The target is the ATP synthase F1 subunit epsilon from an unclassified Veillonella.

Target sequence: MSEGKTMHLDVITPDKKAFSGEVKFVVVRTELGELGILPRHADLVAALEIAPLRIDLPDGTRQFMANFGGFMEIKNNVITIVTPNCELPDESTKTVPNALKHVRKNV

Starting binder sequence: NLEEEEGEEEGEEEEEEEELELYGRVLRRLVRFIELTRNFIEFGKKNGKDRKKIEKAERDLEWLEEFKVKTEEKIRKALQ

Computed backbone of the complex, before any changes:
């Protein structure tokens, strides 16, 4: 059971490390559909759509980011997302652009 | 001198090593993604694929290449 276990998530843009830390669960939208990722997920590489990126933290909180595409690698319990842009909807709801049409409307 | 500036503080050394490892991983992924995208564009133009998909791939290639250059710069600076 993956409860109590974590994996490491890095979300990297050309200008910054948008997220780096331990997480319990990640939901992404790939070119083939939505994918939920638990710790110790099998290795894979996928292209990402413009859509919400959901991050469940070890303390039980759930965080969303507006992801603007990019690519993801899962390897050895580390998720690396490289993306042209990834934004926190709560901190920039006035400036969150067209990605809101593809993310949850709770910001 | 084994005690050059980059080796003076353990915490800073560990953070630099983690950053270098991260950007090395990012670079390897960017190189792969650039090649796949370039091949998709080339094949799509030769075979008359959907123009909108080719245009999207061309935009992806542009930001991927810019990202690769920035990543190489970060690695180069970390190695100095």
């Amino acid at each position: 059971m993956s409860e109590g276990k974590t994996m490491h998530l890095d979300v990297i843009t050309p200008d910054k490390k948008a997220f780096s830390g331990e997480v319990k669960f990640v939901v992404v939208r790939t070119e083939l559909g939505e994918l939920g990722i638990l710790p110790r997920h099998a290795d894979l590489v996928a292209a990402l759509e413009i859509a919400p990126l959901r991050i469940d933290l070890p303390d039980g909180t759930r965080q969303f980011m507006a992801n603007f595409g990019g690519f993801m690698e899962i390897k050895n319990n580390v998720i690396t997302i490289v993306t042209p842009n990834c934004e926190l909807p709560d901190e920039s709801t006035k400036t969150v652009p067209n990605a809101l049409k593809h993310v949850r409307k709770n910001v | 001198n084994l005690e050059e500036e980059e080796g003076e503080e353990e915490g800073e050394e560990e953070e630099e090593e983690e950053e270098l490892e991260l950007y090395g991983r990012v670079l390897r992924r960017l190189v792969r993604f650039i090649e796949l995208t370039r091949n998709f564009i080339e094949f799509g133009k030769k075979n008359g694929k959907d123009r909108k998909k080719i245009e999207k791939a061309e935009r992806d290639l542009e930001w991927l290449e810019e990202f690769k250059v920035k990543t190489e710069e970060k690695i180069r600076k970390a190695l100095q």

Every structure and binding outcome described here comes from prediction, and none from measurement.

The first variant changes Glu19 to His and Arg32 to Met, both in the binder's first helix. Predicted binding is improved. Position 19 makes no stable contact either way, but Met32 grazes target Val45 and Glu73, which the arginine did not, and binder Leu30 now packs against target Val82. Added nonpolar contact may explain the gain, though neither mutation is tested alone. This variant becomes the reference.

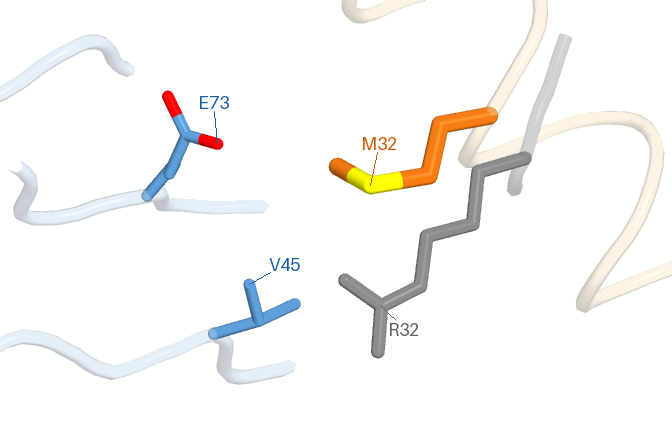
Arg32 to Met beside target Val45 and Glu73, with the old side chain in gray, the new one in orange and target residues in blue. These views use one predicted model apiece and draw its polar contacts as dashes; only those that persist from model to model count as bonds in the text.

Glu6 to Ala and His19 to Asp follow in the same helix, with a positive predicted effect. Position 6 stays out of the interface, while Asp19 forms a salt bridge with target Lys17 that histidine lacked. This charge pair plausibly outweighs the loss of contact between binder Trp63 and target Val82. Both mutations are carried into the reference.

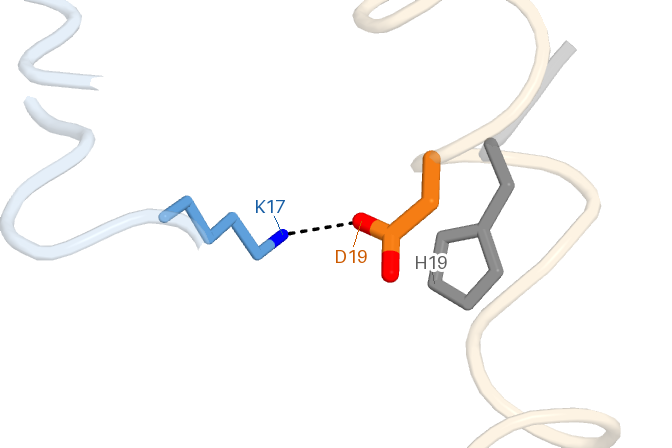
His19 to Asp, with target Lys17.

With Leu30 to His in the first helix, predicted binding is sharply reduced. Leucine rested against Val82 on a target strand, and the variant cannot be placed on the target with confidence. A polar ring is probably a poor partner for the valine's hydrocarbon surface.

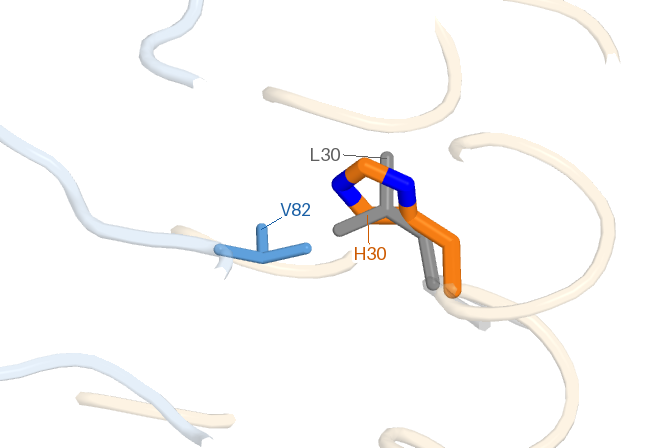
Leu30 to His, with target Val82.

Met32 to Arg together with Lys46 to Glu, both in the first helix, has a negative predicted effect. Arg32 still brushes target Val45 but loses methionine's light contact with Glu73, despite their opposite charges. Position 46 has no stable contact before or after, and binder Arg25 loses its hydrogen bond to target Thr80. The result is consistent with a preference for methionine at 32, without isolating it.

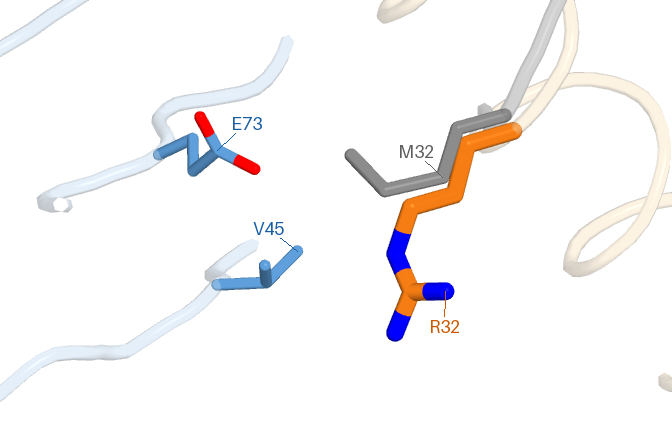
Met32 to Arg, with target Val45 and Glu73.

Another variant combines Val26 to Arg in the first helix with Lys74 to Met in the second. Predicted binding is reduced. Arg26 lies against target Ile12 as valine did, but Met74 cannot make lysine's hydrogen bond to the backbone of target Asp15. The binder shifts: its Met32 and Trp63 gain packing on target Val45 and Val82, while its Leu22 leaves target Asp10, Ile12 and Lys17. A long, charged side chain at 26 may be what displaces the helix.

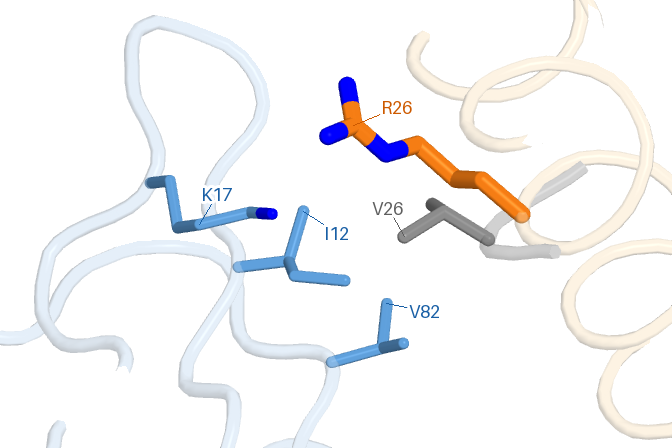
Val26 to Arg, with target Ile12, Lys17 and Val82.

Arg25 to Lys, in the first helix, leaves predicted binding essentially unchanged, and the reference stays. Arginine made a salt bridge with target Asp10 and a hydrogen bond with Thr80, and lysine holds neither steadily. These polar links seem to add little net benefit, perhaps because water competes for them.

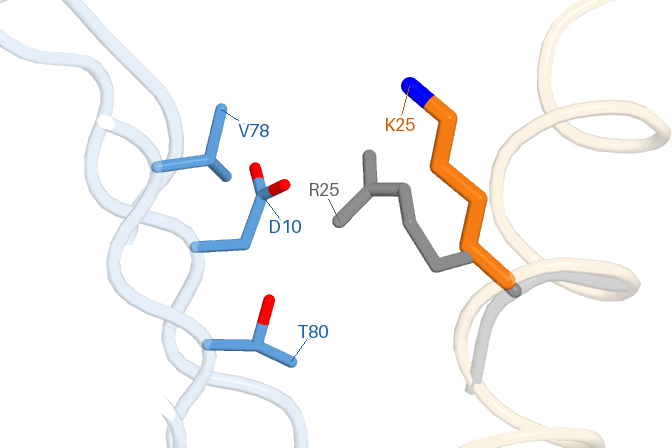
Arg25 to Lys, with target Asp10, Val78 and Thr80.

For Phe33 to Met in the first helix and Asp60 to His in the second, the predicted effect is strongly negative. The phenylalanine lay against target Val45, Phe71 and Val82, and the aspartate also touched Phe71. No reliable arrangement of the complex emerges. Flexible methionine may fill this hydrophobic patch less well than a flat ring, but His60 could equally be responsible.

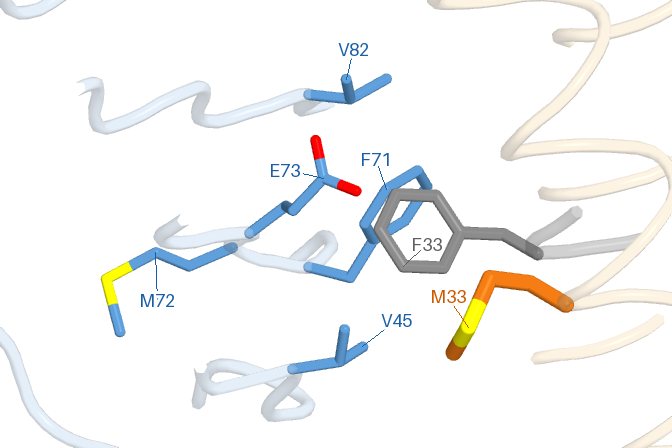
Phe33 to Met, with target Val45, Phe71, Met72, Glu73 and Val82.

Predicted binding is about the same after Glu18 to Asp and Leu22 to His in the first helix, and neither is kept. Position 18 remains unengaged. His22 retains leucine's packing on target Ile12 and Lys17, though not on Asp10. Elsewhere, binder Trp63 regains target Val82, while the links from binder Arg25 to target Thr80 and from binder Lys56 to target Glu31 lapse. The partly charged surroundings of position 22 may explain why it accepts histidine when position 30 does not.

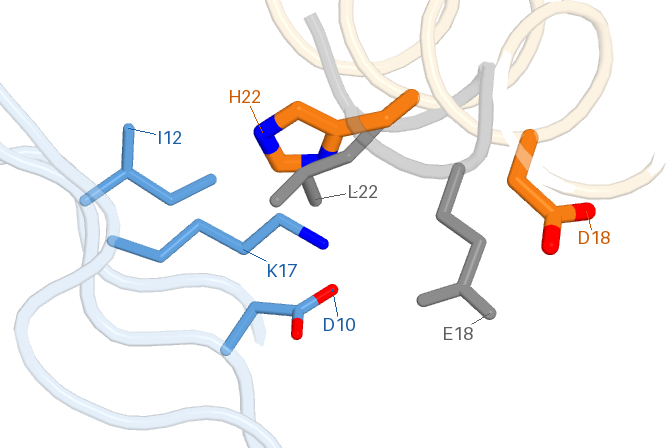
Leu22 to His and Glu18 to Asp, with target Asp10, Ile12 and Lys17.

Phe33 to Tyr and Phe67 to Tyr add a hydroxyl to a ring on each helix, and predicted binding is greatly reduced. Phe33 covered target Val45, Phe71 and Val82, and Phe67 sat against Ile12, Thr13, Pro14 and Val82. The variant's position on the target is uncertain. A buried hydroxyl needs both room and a hydrogen-bond partner, and at least one site may fail to supply them.

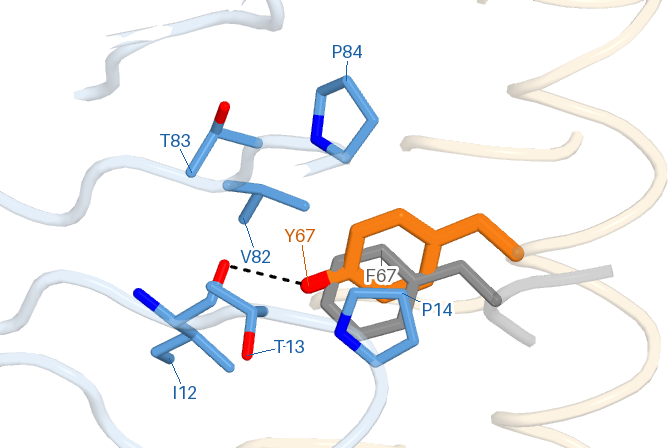
Phe67 to Tyr, with target Ile12, Thr13, Pro14, Val82, Thr83 and Pro84.

Pairing Arg25 to Ser with Lys74 to Tyr gives a negative predicted effect. Serine loses arginine's links to target Asp10 and Thr80, and tyrosine loses the hydrogen bond to the Asp15 backbone in a target loop. Binder Lys56 also parts from target Glu31. New packing by binder Met32 and Trp63, on target Glu73 and Val82 respectively, does not compensate. Polar losses that are tolerable singly may add up.

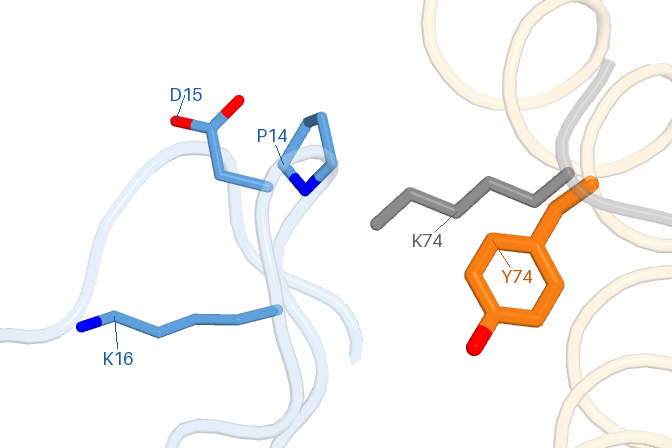
Lys74 to Tyr, with target Pro14, Asp15 and Lys16.

Tyr23 to Phe and Leu30 to Ala, both in the first helix, leave predicted binding much reduced. Position 23 loses its contact with target Ile12, and position 30 its contact with Val82. Binder Phe33 also leaves Val82 and the salt bridge from binder Lys56 to target Glu31 disappears, although binder Met32 and Trp63 gain packing. Alanine is probably too short to replace leucine, but the lost tyrosine hydroxyl may matter too.

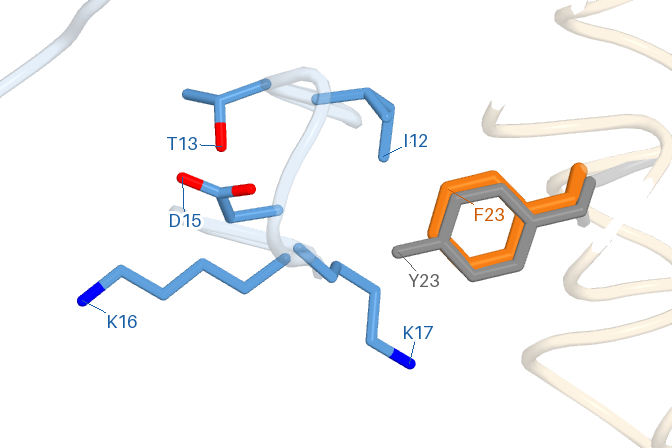
Tyr23 to Phe, with target Ile12, Thr13, Asp15, Lys16 and Lys17.

Arg29 to Val, in the first helix, has a strongly positive predicted effect. Arginine packed against target Glu73 and formed a salt bridge with it, whereas valine packs against Glu73, Thr80 and Val82. Binder Arg28 takes over the salt bridge, albeit close to the like charge of target Lys75, and binder Met32 settles onto target Val45. Binder Phe33 loses target Val82, and binder Lys74 its backbone hydrogen bond. A compact nonpolar side chain likely lets the helix sit snugly on the target's strands while a neighbor supplies the charge. This variant is the new reference.

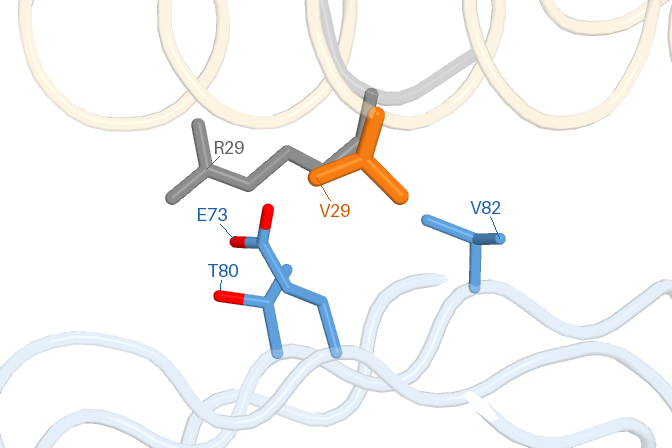
Arg29 to Val, with target Glu73, Thr80 and Val82.

On this background, Arg25 to Lys again leaves predicted binding about level and is not retained. This time lysine keeps the salt bridge to target Asp10 and the hydrogen bond to Thr80, and packs on Thr80 in place of Val78. Binder Val29 loses touch with target Glu73. Either basic residue appears to serve.

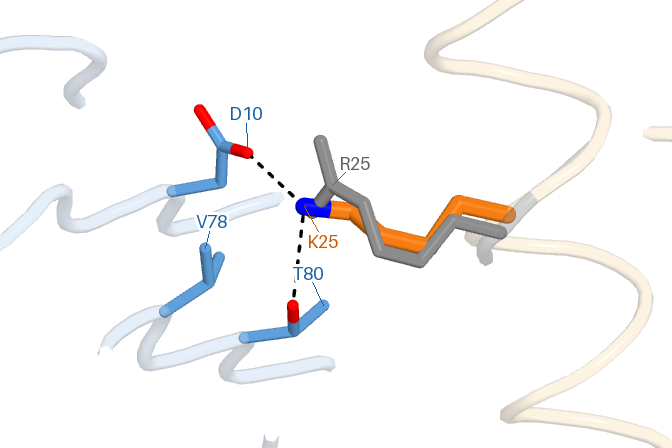
Arg25 to Lys, with target Asp10, Val78 and Thr80.

When Arg25 to Thr accompanies Trp63 to Asn in the second helix, predicted binding is severely reduced. Threonine gives up target Asp10 and Val78 and only skims Thr80. Tryptophan spanned target Gly70, Phe71, Val82, Thr83 and Pro84, and the small, polar asparagine holds none of them. Losing that broad surface is the likelier cause, though the two effects are not separated.

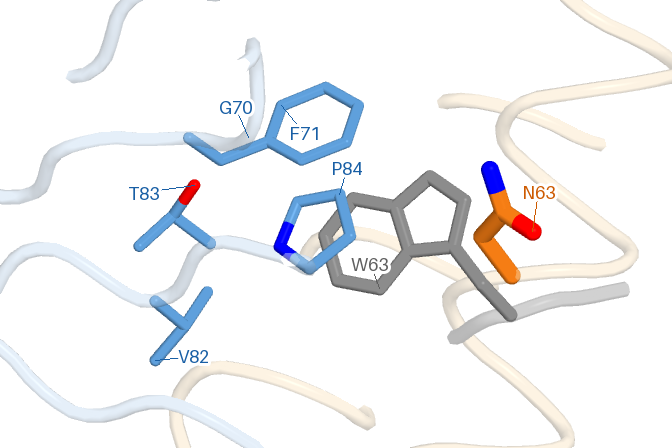
Trp63 to Asn, with target Gly70, Phe71, Val82, Thr83 and Pro84.

Asn1 to Asp at the binder's N terminus and Gly7 to Tyr in the first helix have a roughly neutral predicted effect. Neither position engages the target before or after, and the reference stands.

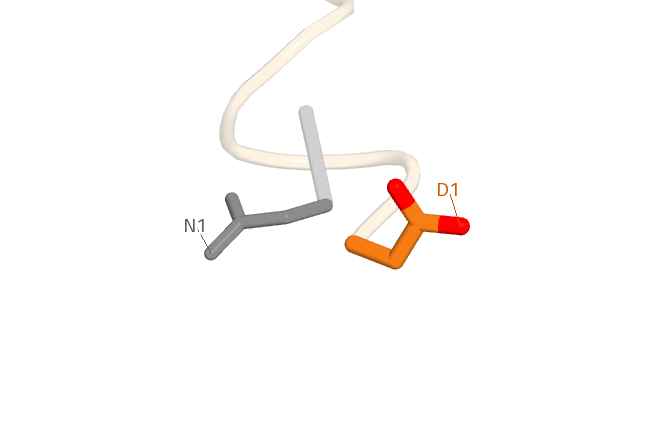
Asn1 to Asp, with no target residue near enough to draw.

Phe33 to Tyr combined with Trp63 to Thr reduces predicted binding. Tyr33 keeps target Phe71, trades Val45 and Met72 for Gly70, and forms a hydrogen bond with the Gly70 backbone. Thr63 retains only a slight touch on target Pro84. Binder Val26 and Val29 gain packing, but binder Asp60 and Leu64 leave target Phe71, and binder Lys56 leaves target Glu31. The tyrosine may partly make up for the missing tryptophan, while the second helix loses much of its hold.

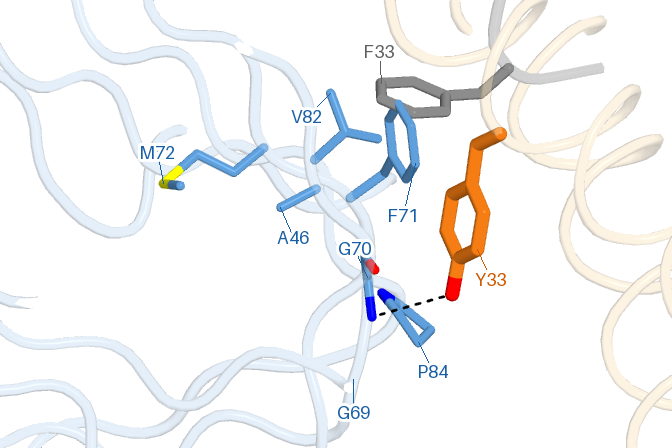
Phe33 to Tyr, with target residues including Gly70, Phe71 and Met72.

For Trp63 to Glu alone, the predicted effect is heavily negative. Glutamate just reaches target Pro84 and abandons the rest of the tryptophan's footprint, and new contact between binder Phe67 and target Thr83 does not offset this. As asparagine and threonine suggested, this largely nonpolar surface seems to need a broad hydrophobic side chain.

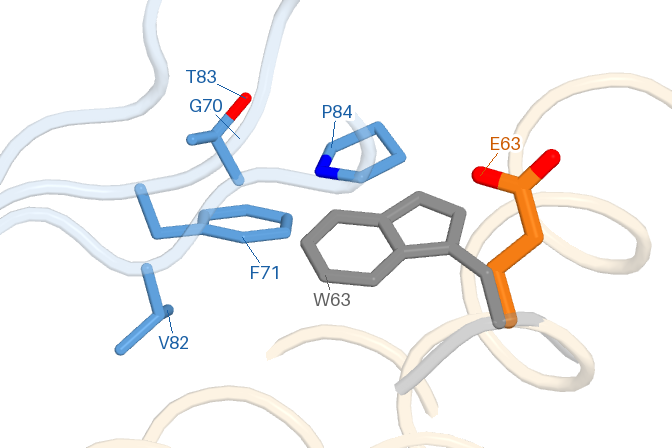
Trp63 to Glu, with target Gly70, Phe71, Val82, Thr83 and Pro84.

Glu10 to Gly, early in the binder's first helix, leaves predicted binding practically unchanged and is not adopted. Neither residue makes a lasting contact with the target.

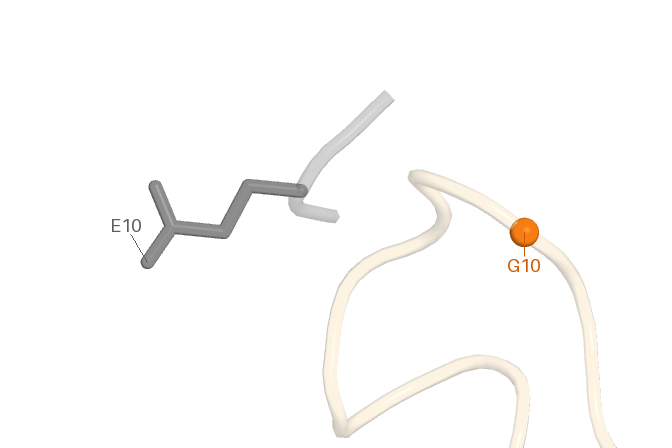
Glu10 to Gly, with the old binder laid onto the new pose and no target residue near enough to draw.

The best design is the reference established by Arg29 to Val, which also carries Glu6 to Ala, Glu19 to Asp and Arg32 to Met. Its interface is modelled with confidence, and its predicted binding is greatly improved over the start.

Final binder sequence: NLEEEAGEEEGEEEEEEEDLELYGRVLRVLVMFIELTRNFIEFGKKNGKDRKKIEKAERDLEWLEEFKVKTEEKIRKALQ

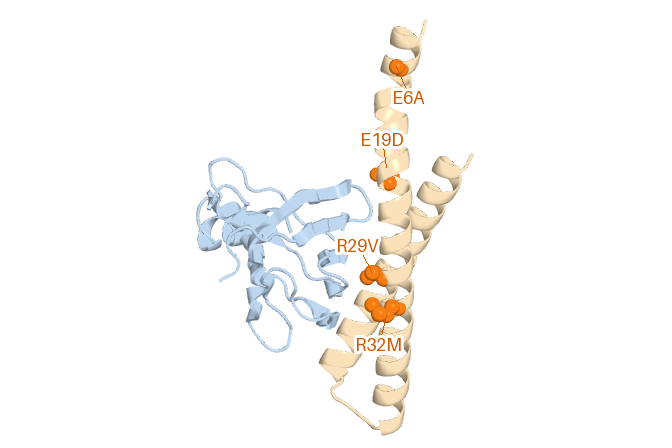
The final complex, with the target in pale blue, the binder in pale orange and side chains that differ from the start as orange spheres.

The predictions favor a binder that covers the target's hydrophobic strand surface, around Ile12, Val45, Phe71 and Val82, with close-fitting nonpolar side chains. Single mutations give the clearest support for a compact valine at binder position 29, a leucine at 30 and a broad tryptophan at 63. Paired mutations suggest keeping the binder's Phe33 and Phe67, along with Tyr23, Val26 and Met32.

Around this core, the predictions favor complementary charges: binder Asp19, Arg28, Lys56 and Lys70 face target Lys17, Glu73, Glu31 and Asp15 respectively, and either arginine or lysine suits position 25 near target Asp10. Binder position 22 tolerates histidine, and positions 1, 7, 10 and 18 appear to matter little. The changes to avoid are those that shrink the core side chains or put polar groups in their place. Even a salt bridge, as at position 29, can be worth less than nonpolar packing at the same site.